Biochemist: The target is a bacterial N-acetyltransferase domain-containing protein: MILRPLVPTDLDRICDHRERMFHEAGRDQAQLAEMTASFRIWLEPRLGDGRYFGWMAEQDGQSVGGIGLMVIDWPPHPSHPSDDRRGYVLNVYVEPEWRGQGIAKRLMAAADQAFAARGIDYAILHATAAGRPLYEKLGWSQTSEMAKRLT

The starting design is a 74-residue minibinder: MEEILEKYPPDLQALVRAALETVREGKEEGFSNEQIERALKGGFYVFEDVLDDDEREAVIKLIKELKARIYNIN

Predicted starting complex, target first:
Amino acid sequence: MILRPLVPTDLDRICDHRERMFHEAGRDQAQLAEMTASFRIWLEPRLGDGRYFGWMAEQDGQSVGGIGLMVIDWPPHPSHPSDDRRGYVLNVYVEPEWRGQGIAKRLMAAADQAFAARGIDYAILHATAAGRPLYEKLGWSQTSEMAKRLT
Amino acid sequence: MEEILEKYPPDLQALVRAALETVREGKEEGFSNEQIERALKGGFYVFEDVLDDDEREAVIKLIKELKARIYNIN
């Protein structure tokens, strides 16, 4: 099993990983179909110019998982007081038949290294409730983010 | 549902709370029982390679117990 950087031809694979991740989180197919169509349009230029980057995990030339990374604009903050940006992790996915082999852990470690290489020392992600204890084992901690639906 | 916490040692309480929260959030979102079961299984098994053997065993037992409660199976 190897990790390689994402390339623009990974577009549909990344969309598939994101959709299946949310399906496994319990979301229904109608919501996901709408999201995926919009996400593909959003992703294509960002994957092409490197604003969306990350890693594909491969075994015998087949994708077995992946991780998406971004550097996002953020006002300077006590967590990064002289930096106007932070890391963002999304679309962490491992194919069901490949789970339990350390692939997700390797993807997350590769994400840390990619951010460090870019001078980013603070990153965020959004975990499901079920995923939160696992991210905590990897050194992530919950913050005070609050969400409200405005309609 | 807090009774489930009493069945597990303190070092597993974070896993138990995460599972209970998954069920509660699914109900608040209007998820069917099948959607809640999928969210429980998918949420833990995506990252199962960072669980140790005791934690994996505990998650399996917890999902079985919560499934029984969600479907009213005794």

How does it sit?

Structural biologist: Mostly on its second and third helices. Helix 2 lies along target residues Ala129 to Pro133. From helix 3, Arg38 reaches the target's His23 and Arg27, Phe47 nestles among its hydrophobic side chains, and Asp49 hydrogen-bonds to its backbone at Gly102 to Ala104. The structures and binding outcomes are all predictions, with no measurements behind them.

Biochemist: My colleague thinks the Thr22Trp variant binds more poorly than the starting design. Is that so?

Structural biologist: Yes, far more poorly, by prediction. Thr22, in helix 2, hydrogen-bonds to the backbone of target Ala130. Tryptophan yields no reliable bound arrangement, perhaps because its ring cannot fit there.

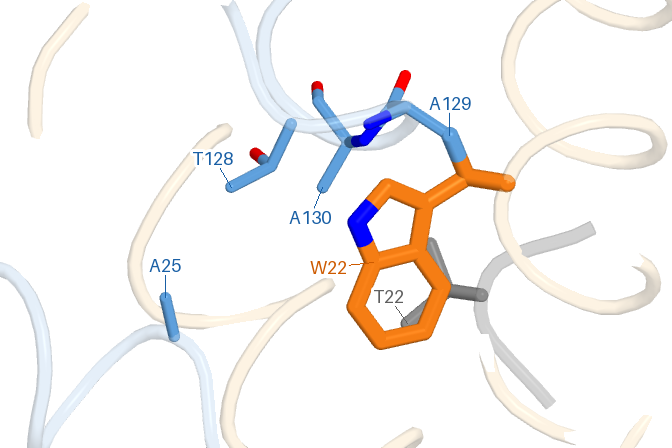
Thr22Trp near target Ala25 and Thr128 to Ala130, with the old side chain gray, the new orange and the target blue. The close-ups each come from a single predicted structure, whose polar contacts are dashed; the text goes by what most predictions agree on, which may be fewer bonds.

Biochemist: How does Glu57Arg affect the bound state?

Structural biologist: It is predicted to stabilise it, making this the running best. Neither residue at this helix 4 position holds a steady target contact, so the interface doesn't explain the gain.

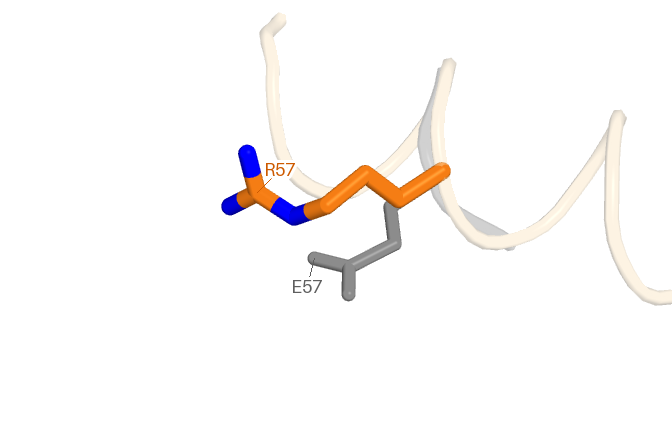
Glu57Arg, with no target residue close enough to draw.

Biochemist: Is Thr22Phe an improvement on that?

Structural biologist: No, a large predicted step backward. The threonine's hydroxyl goes, and again the binder cannot be placed with confidence. Both aromatics suggest this spot wants something small and polar.

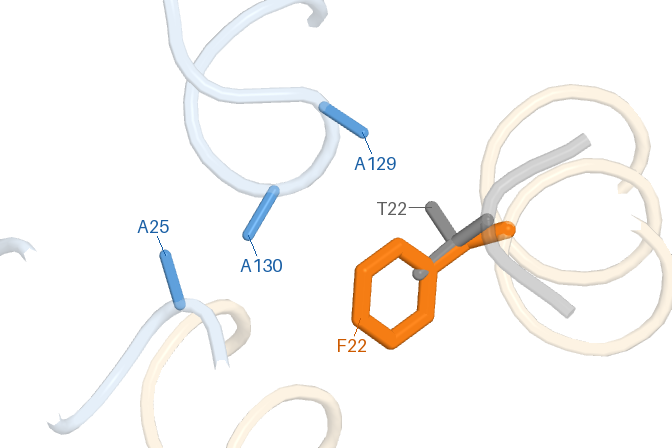
Thr22Phe near target Ala25, Ala129 and Ala130.

Biochemist: Which way does Glu55Ala shift affinity?

Structural biologist: Sharply downward, in the prediction. Glu55, in helix 4, forms a salt bridge with target Lys137. Alanine has neither the charge nor the reach to replace it.

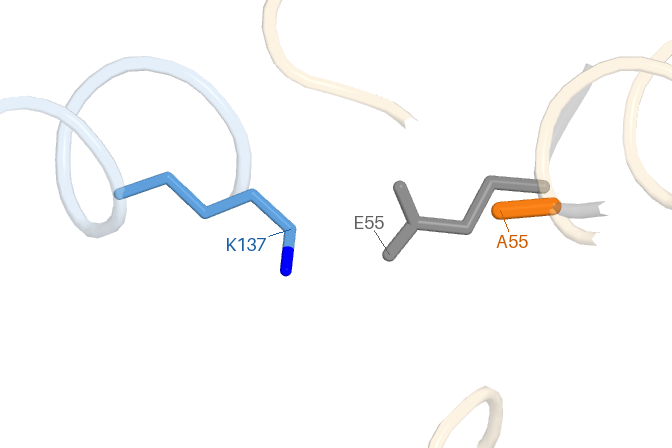
Glu55Ala near target Lys137.

Biochemist: Is complex formation favoured or disfavoured by Glu21Phe?

Structural biologist: Disfavoured, as computed. Phenylalanine still rests against target Ala129 from helix 2, but the glutamate's salt bridge to target Arg132 disappears. Added packing elsewhere apparently cannot compensate.

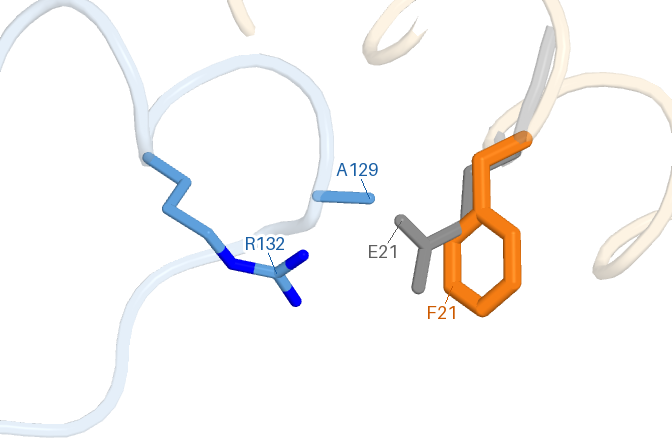
Glu21Phe near target Ala129 and Arg132.

Biochemist: My colleague expects Glu29Ala to bind more weakly than the running best. Do you agree?

Structural biologist: The prediction does. In the running best, Glu29 of helix 2 only grazes target Arg27 and Arg149, and alanine has no steady contact. Even a loosely held negative charge may help near arginines.

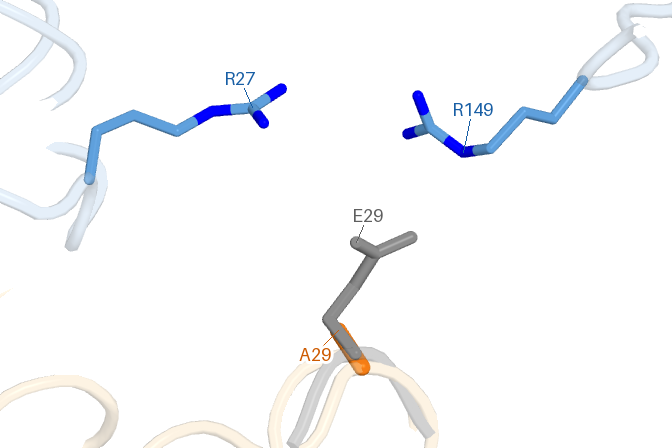
Glu29Ala near target Arg27 and Arg149.

Biochemist: How would you characterise Gly43Ala's effect on the bound state?

Structural biologist: Destabilising, as modelled. Gly43, in helix 3, skims the target around Thr128 to Gly131, whereas alanine presses on target Ala130. I infer that even a methyl group crowds this close approach.

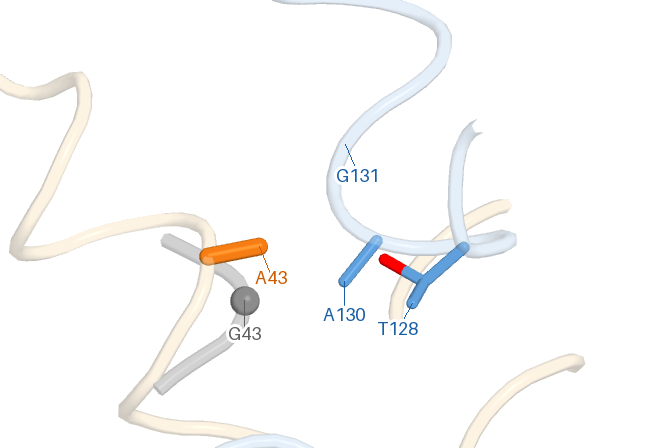
Gly43Ala near target Thr128, Ala130 and Gly131.

Biochemist: Does Leu15Ala together with Glu55Lys improve on the running best?

Structural biologist: No, predicted binding is far worse, and no dependable complex emerges. Helix 2 gives up the leucine lying against target Pro133, while a positive charge replaces the partner of target Lys137. Either could hurt, and this variant cannot separate them.

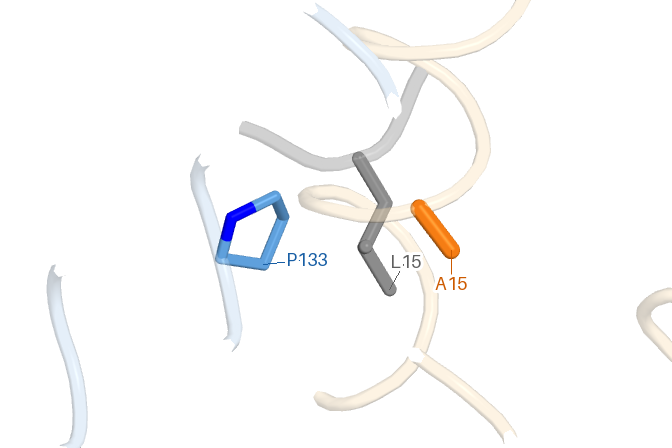
Leu15Ala near target Pro133.

Biochemist: Predict the direction of affinity with Val46Met.

Structural biologist: Likely upward, giving a new running best. Valine, in helix 3, scarcely reaches the target. The longer, flexible methionine settles against target Tyr93, Val94 and Arg99, presumably filling unused space. The binder's Phe44 and Phe47 also pick up target Leu134 and Met108, respectively.

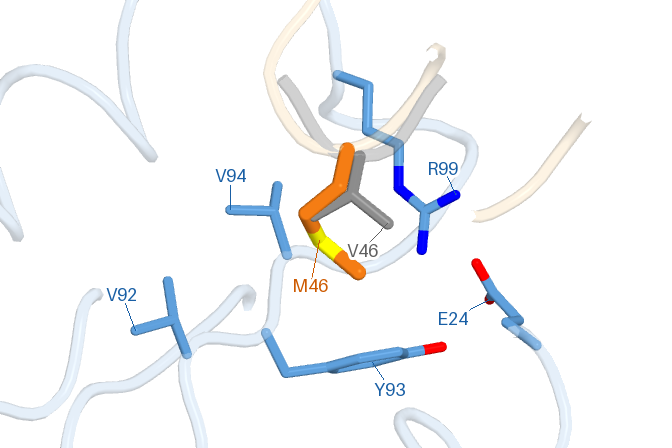
Val46Met near target Val92, Tyr93, Val94 and Arg99.

Biochemist: Does Asn72Ala favour or disfavour the complex?

Structural biologist: Neither; predicted binding is about the same, so the swap isn't kept. This helix 4 position has no lasting target contact with either side chain.

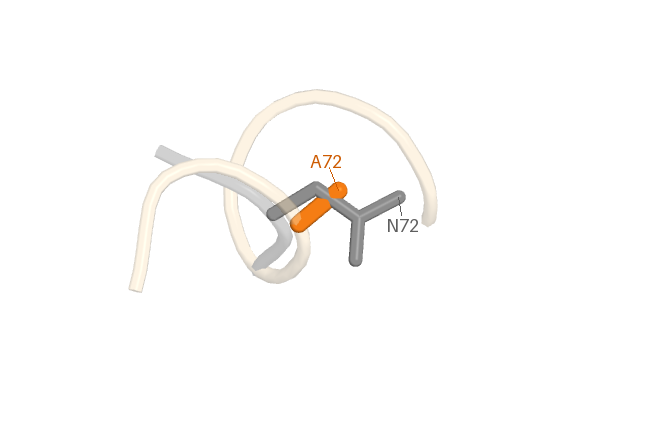
Asn72Ala, with no target residue within drawing range.

Biochemist: Is my colleague correct that Arg38Trp weakens binding?

Structural biologist: Yes, greatly, according to the prediction. Arg38 lies against target His23 and Glu24 and hydrogen-bonds to the backbone of His23 and Arg27. Tryptophan keeps only the packing on His23, so bulk seems no substitute for those bonds.

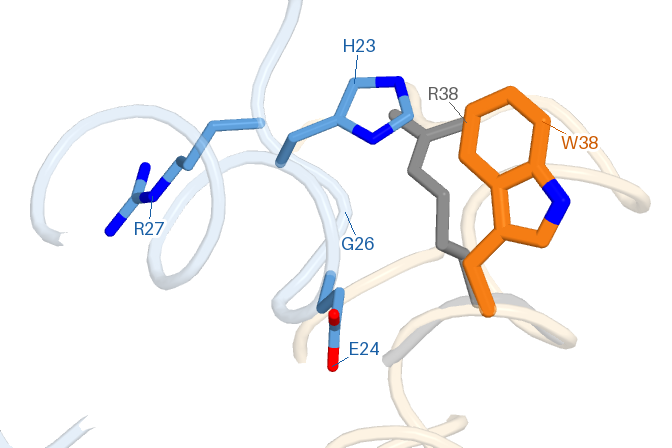
Arg38Trp near target His23, Glu24, Gly26 and Arg27.

Biochemist: What does Arg38Glu do to the bound state?

Structural biologist: It strongly destabilises the modelled complex. Glutamate only brushes target His23 and Glu24, despite a new backbone bond from the binder's Ala39 to Glu24. A carboxylate cannot donate hydrogen bonds as arginine does, and may repel Glu24.

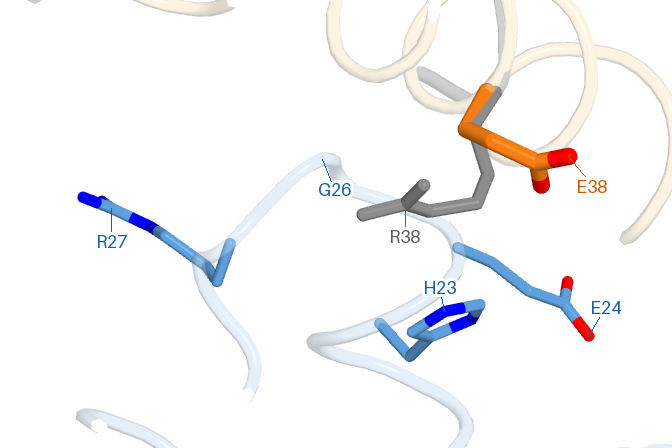
Arg38Glu near target His23, Glu24, Gly26 and Arg27.

Biochemist: Is Phe44Ala better than the running best?

Structural biologist: No, a predicted step backward. The ring, on helix 3, covers target Ala130 and Leu134, while alanine hardly reaches Leu134. The binder's Phe47 also loses target Met108, suggesting that these hydrophobic contacts support each other.

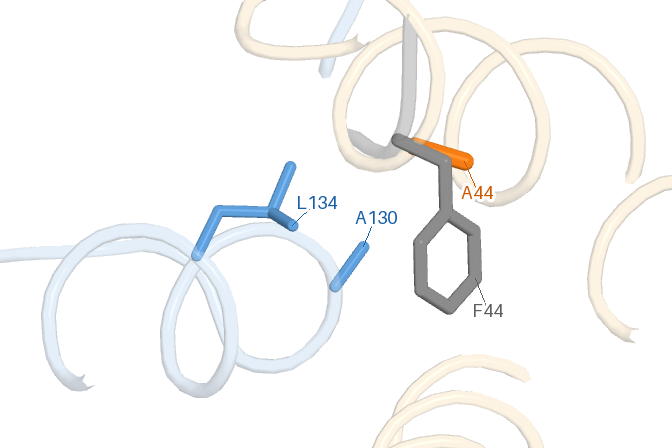
Phe44Ala near target Ala130 and Leu134.

Biochemist: Where does affinity go with Gly42His plus Val50Tyr?

Structural biologist: Likely downward. Both sit in helix 3. Where glycine only grazed target Glu24, histidine hydrogen-bonds to it and meets target Met21 and Ala25. Tyrosine keeps most of valine's packing, on target Lys105, Leu134 and Leu138, and adds a backbone hydrogen bond with Lys137. But the binder's Arg38, Phe44 and Phe47 each lose contact. The added bulk may displace the helix, though neither swap can be blamed individually.

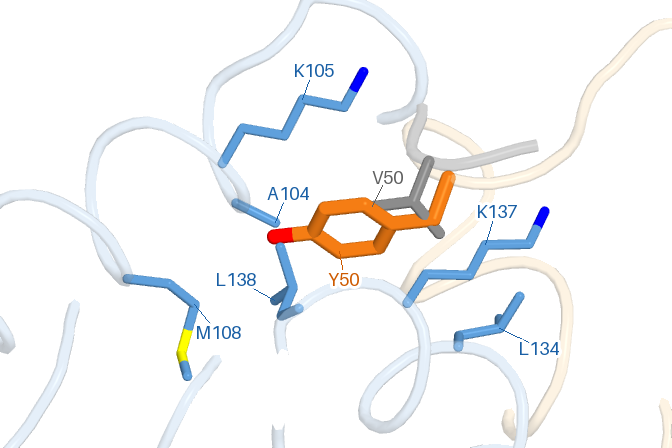
Val50Tyr near target Lys105, Leu134, Lys137 and Leu138.

Biochemist: Is complex formation helped or hindered by Glu55Asp?

Structural biologist: Hindered, the prediction says. The salt bridge to target Lys137 survives, but the binder's Phe44 comes off target Leu134. Perhaps the shorter acid keeps its partner only by shifting the binder, so length would matter alongside charge.

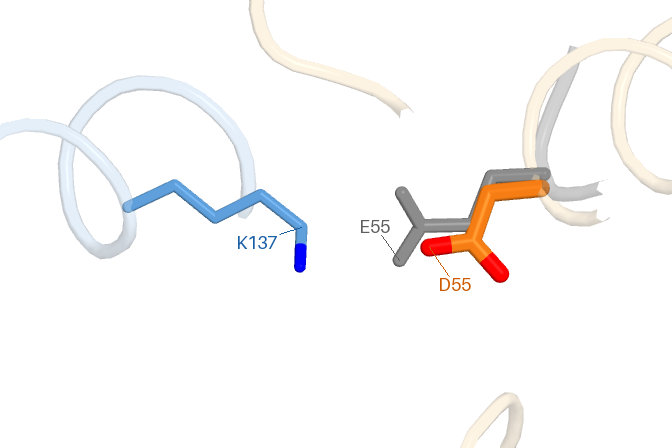
Glu55Asp near target Lys137.

Biochemist: My colleague suspects Ala18Ile binds less well than the running best. Your opinion?

Structural biologist: It is predicted to bind far less well. Ala18, in helix 2, sits against target Pro133. With isoleucine no convincing placement is found, probably because a branched side chain needs more room.

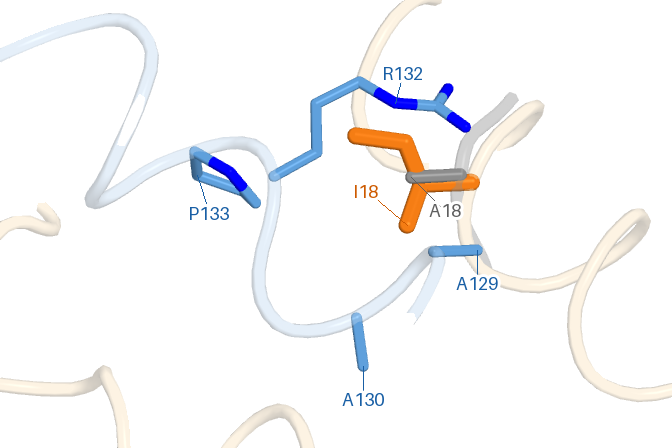
Ala18Ile near target Ala129, Ala130, Arg132 and Pro133.

Biochemist: What is the impact of Leu12His with Glu48Phe on the bound state?

Structural biologist: Predicted stabilisation, and both swaps join the running best. Position 12, in helix 2, has no steady target contact before or after. In helix 3, Glu48 lay against target Arg99 and Gly100, whereas phenylalanine just grazes target Gly100 and Leu134. The binder's Asp49 gains a hydrogen bond to the backbone of target Lys105. That may help, but I cannot credit either swap alone.

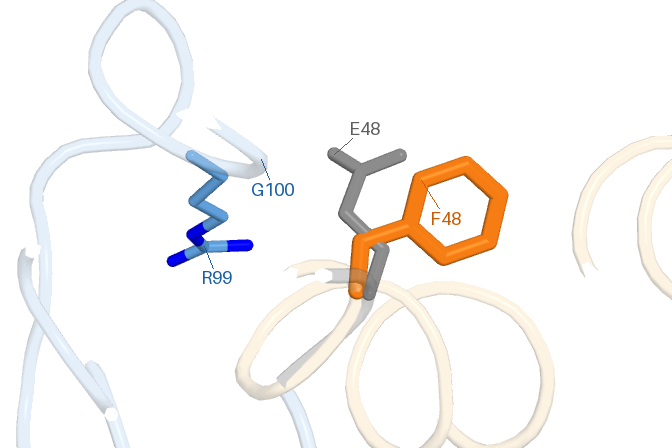
Glu48Phe near target Arg99 and Gly100.

Biochemist: Does Asn33Pro improve binding?

Structural biologist: Yes, by prediction, so it is carried forward. Neither residue engages the target, though the binder's Arg56 gains a hydrogen bond to the backbone of target Gly100. Proline often suits a helix's first turn and might steady helix 3 here, but that is inference.

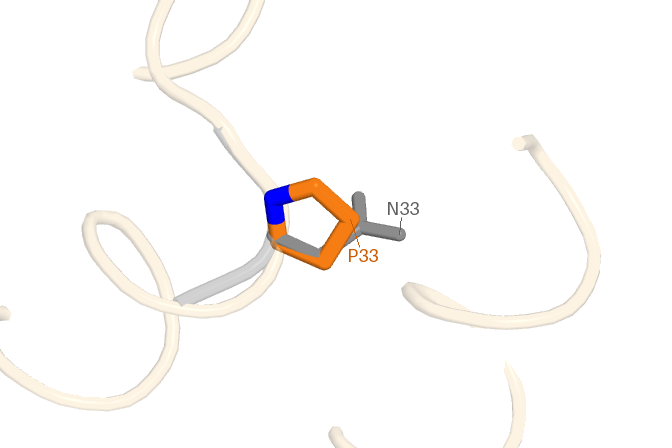
Asn33Pro, with no target residue near enough to show.

Biochemist: In which direction does Tyr45Lys move affinity?

Structural biologist: Steeply downward, as computed. Both residues make only glancing contact with target Arg99 from helix 3. Yet the binder's Arg38 loses a hydrogen bond to target His23, and its Phe47 loses target Met108 and Leu138. Lysine may repel Arg99, or tyrosine may brace the binder's fold.

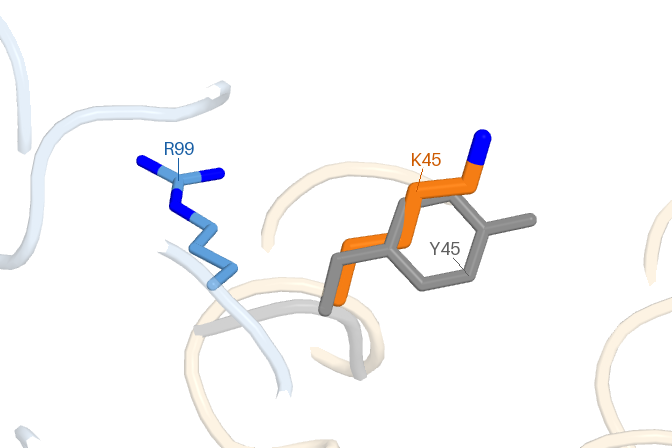
Tyr45Lys near target Arg99.

Biochemist: Which design comes out best overall?

Structural biologist: The one carrying Leu12His, Asn33Pro, Val46Met, Glu48Phe and Glu57Arg: MEEILEKYPPDHQALVRAALETVREGKEEGFSPEQIERALKGGFYMFFDVLDDDERRAVIKLIKELKARIYNIN

Its interface is modelled with confidence, and it is predicted to bind far better than the start.

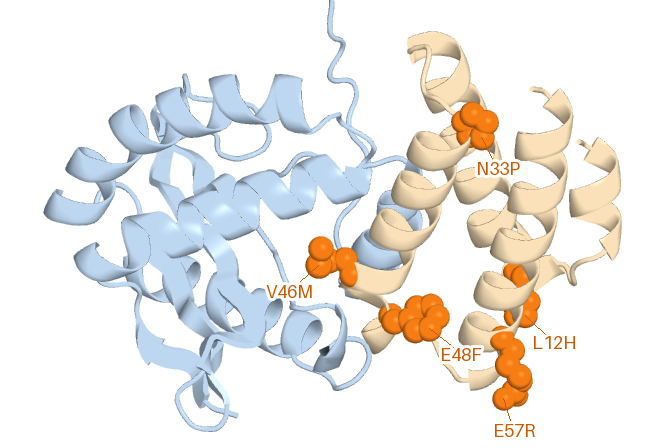
The final complex, with the target pale blue, the binder pale orange and the changed side chains as orange spheres.

Biochemist: So what does this target want from a binder?

Structural biologist: The predictions favour a hydrophobic face on helix 3: Phe44 over target Ala130 and Leu134, and a long side chain like Met46 reaching target Tyr93 and Val94. The binder's Phe47 and Asp49 were never swapped, but engage extensively, the first with hydrophobic side chains and the second with target backbone from Gly100 to Lys105.

Around that face, they favour Arg38 bonding to the backbone around target His23 to Arg27, and glutamates at binder positions 21, 29 and 55, facing target Arg132, Arg27 and Lys137. At 55, even aspartate falls short.

They favour keeping the binder's Ala18, Thr22 and Gly43 small, since larger residues there appear to crowd the target's Ala130 to Pro133 stretch. Avoid that bulk, removing those charges, and lysine in place of the binder's Tyr45. Away from the interface, Pro33 and Arg57 are favoured too, without any steady target contact of their own.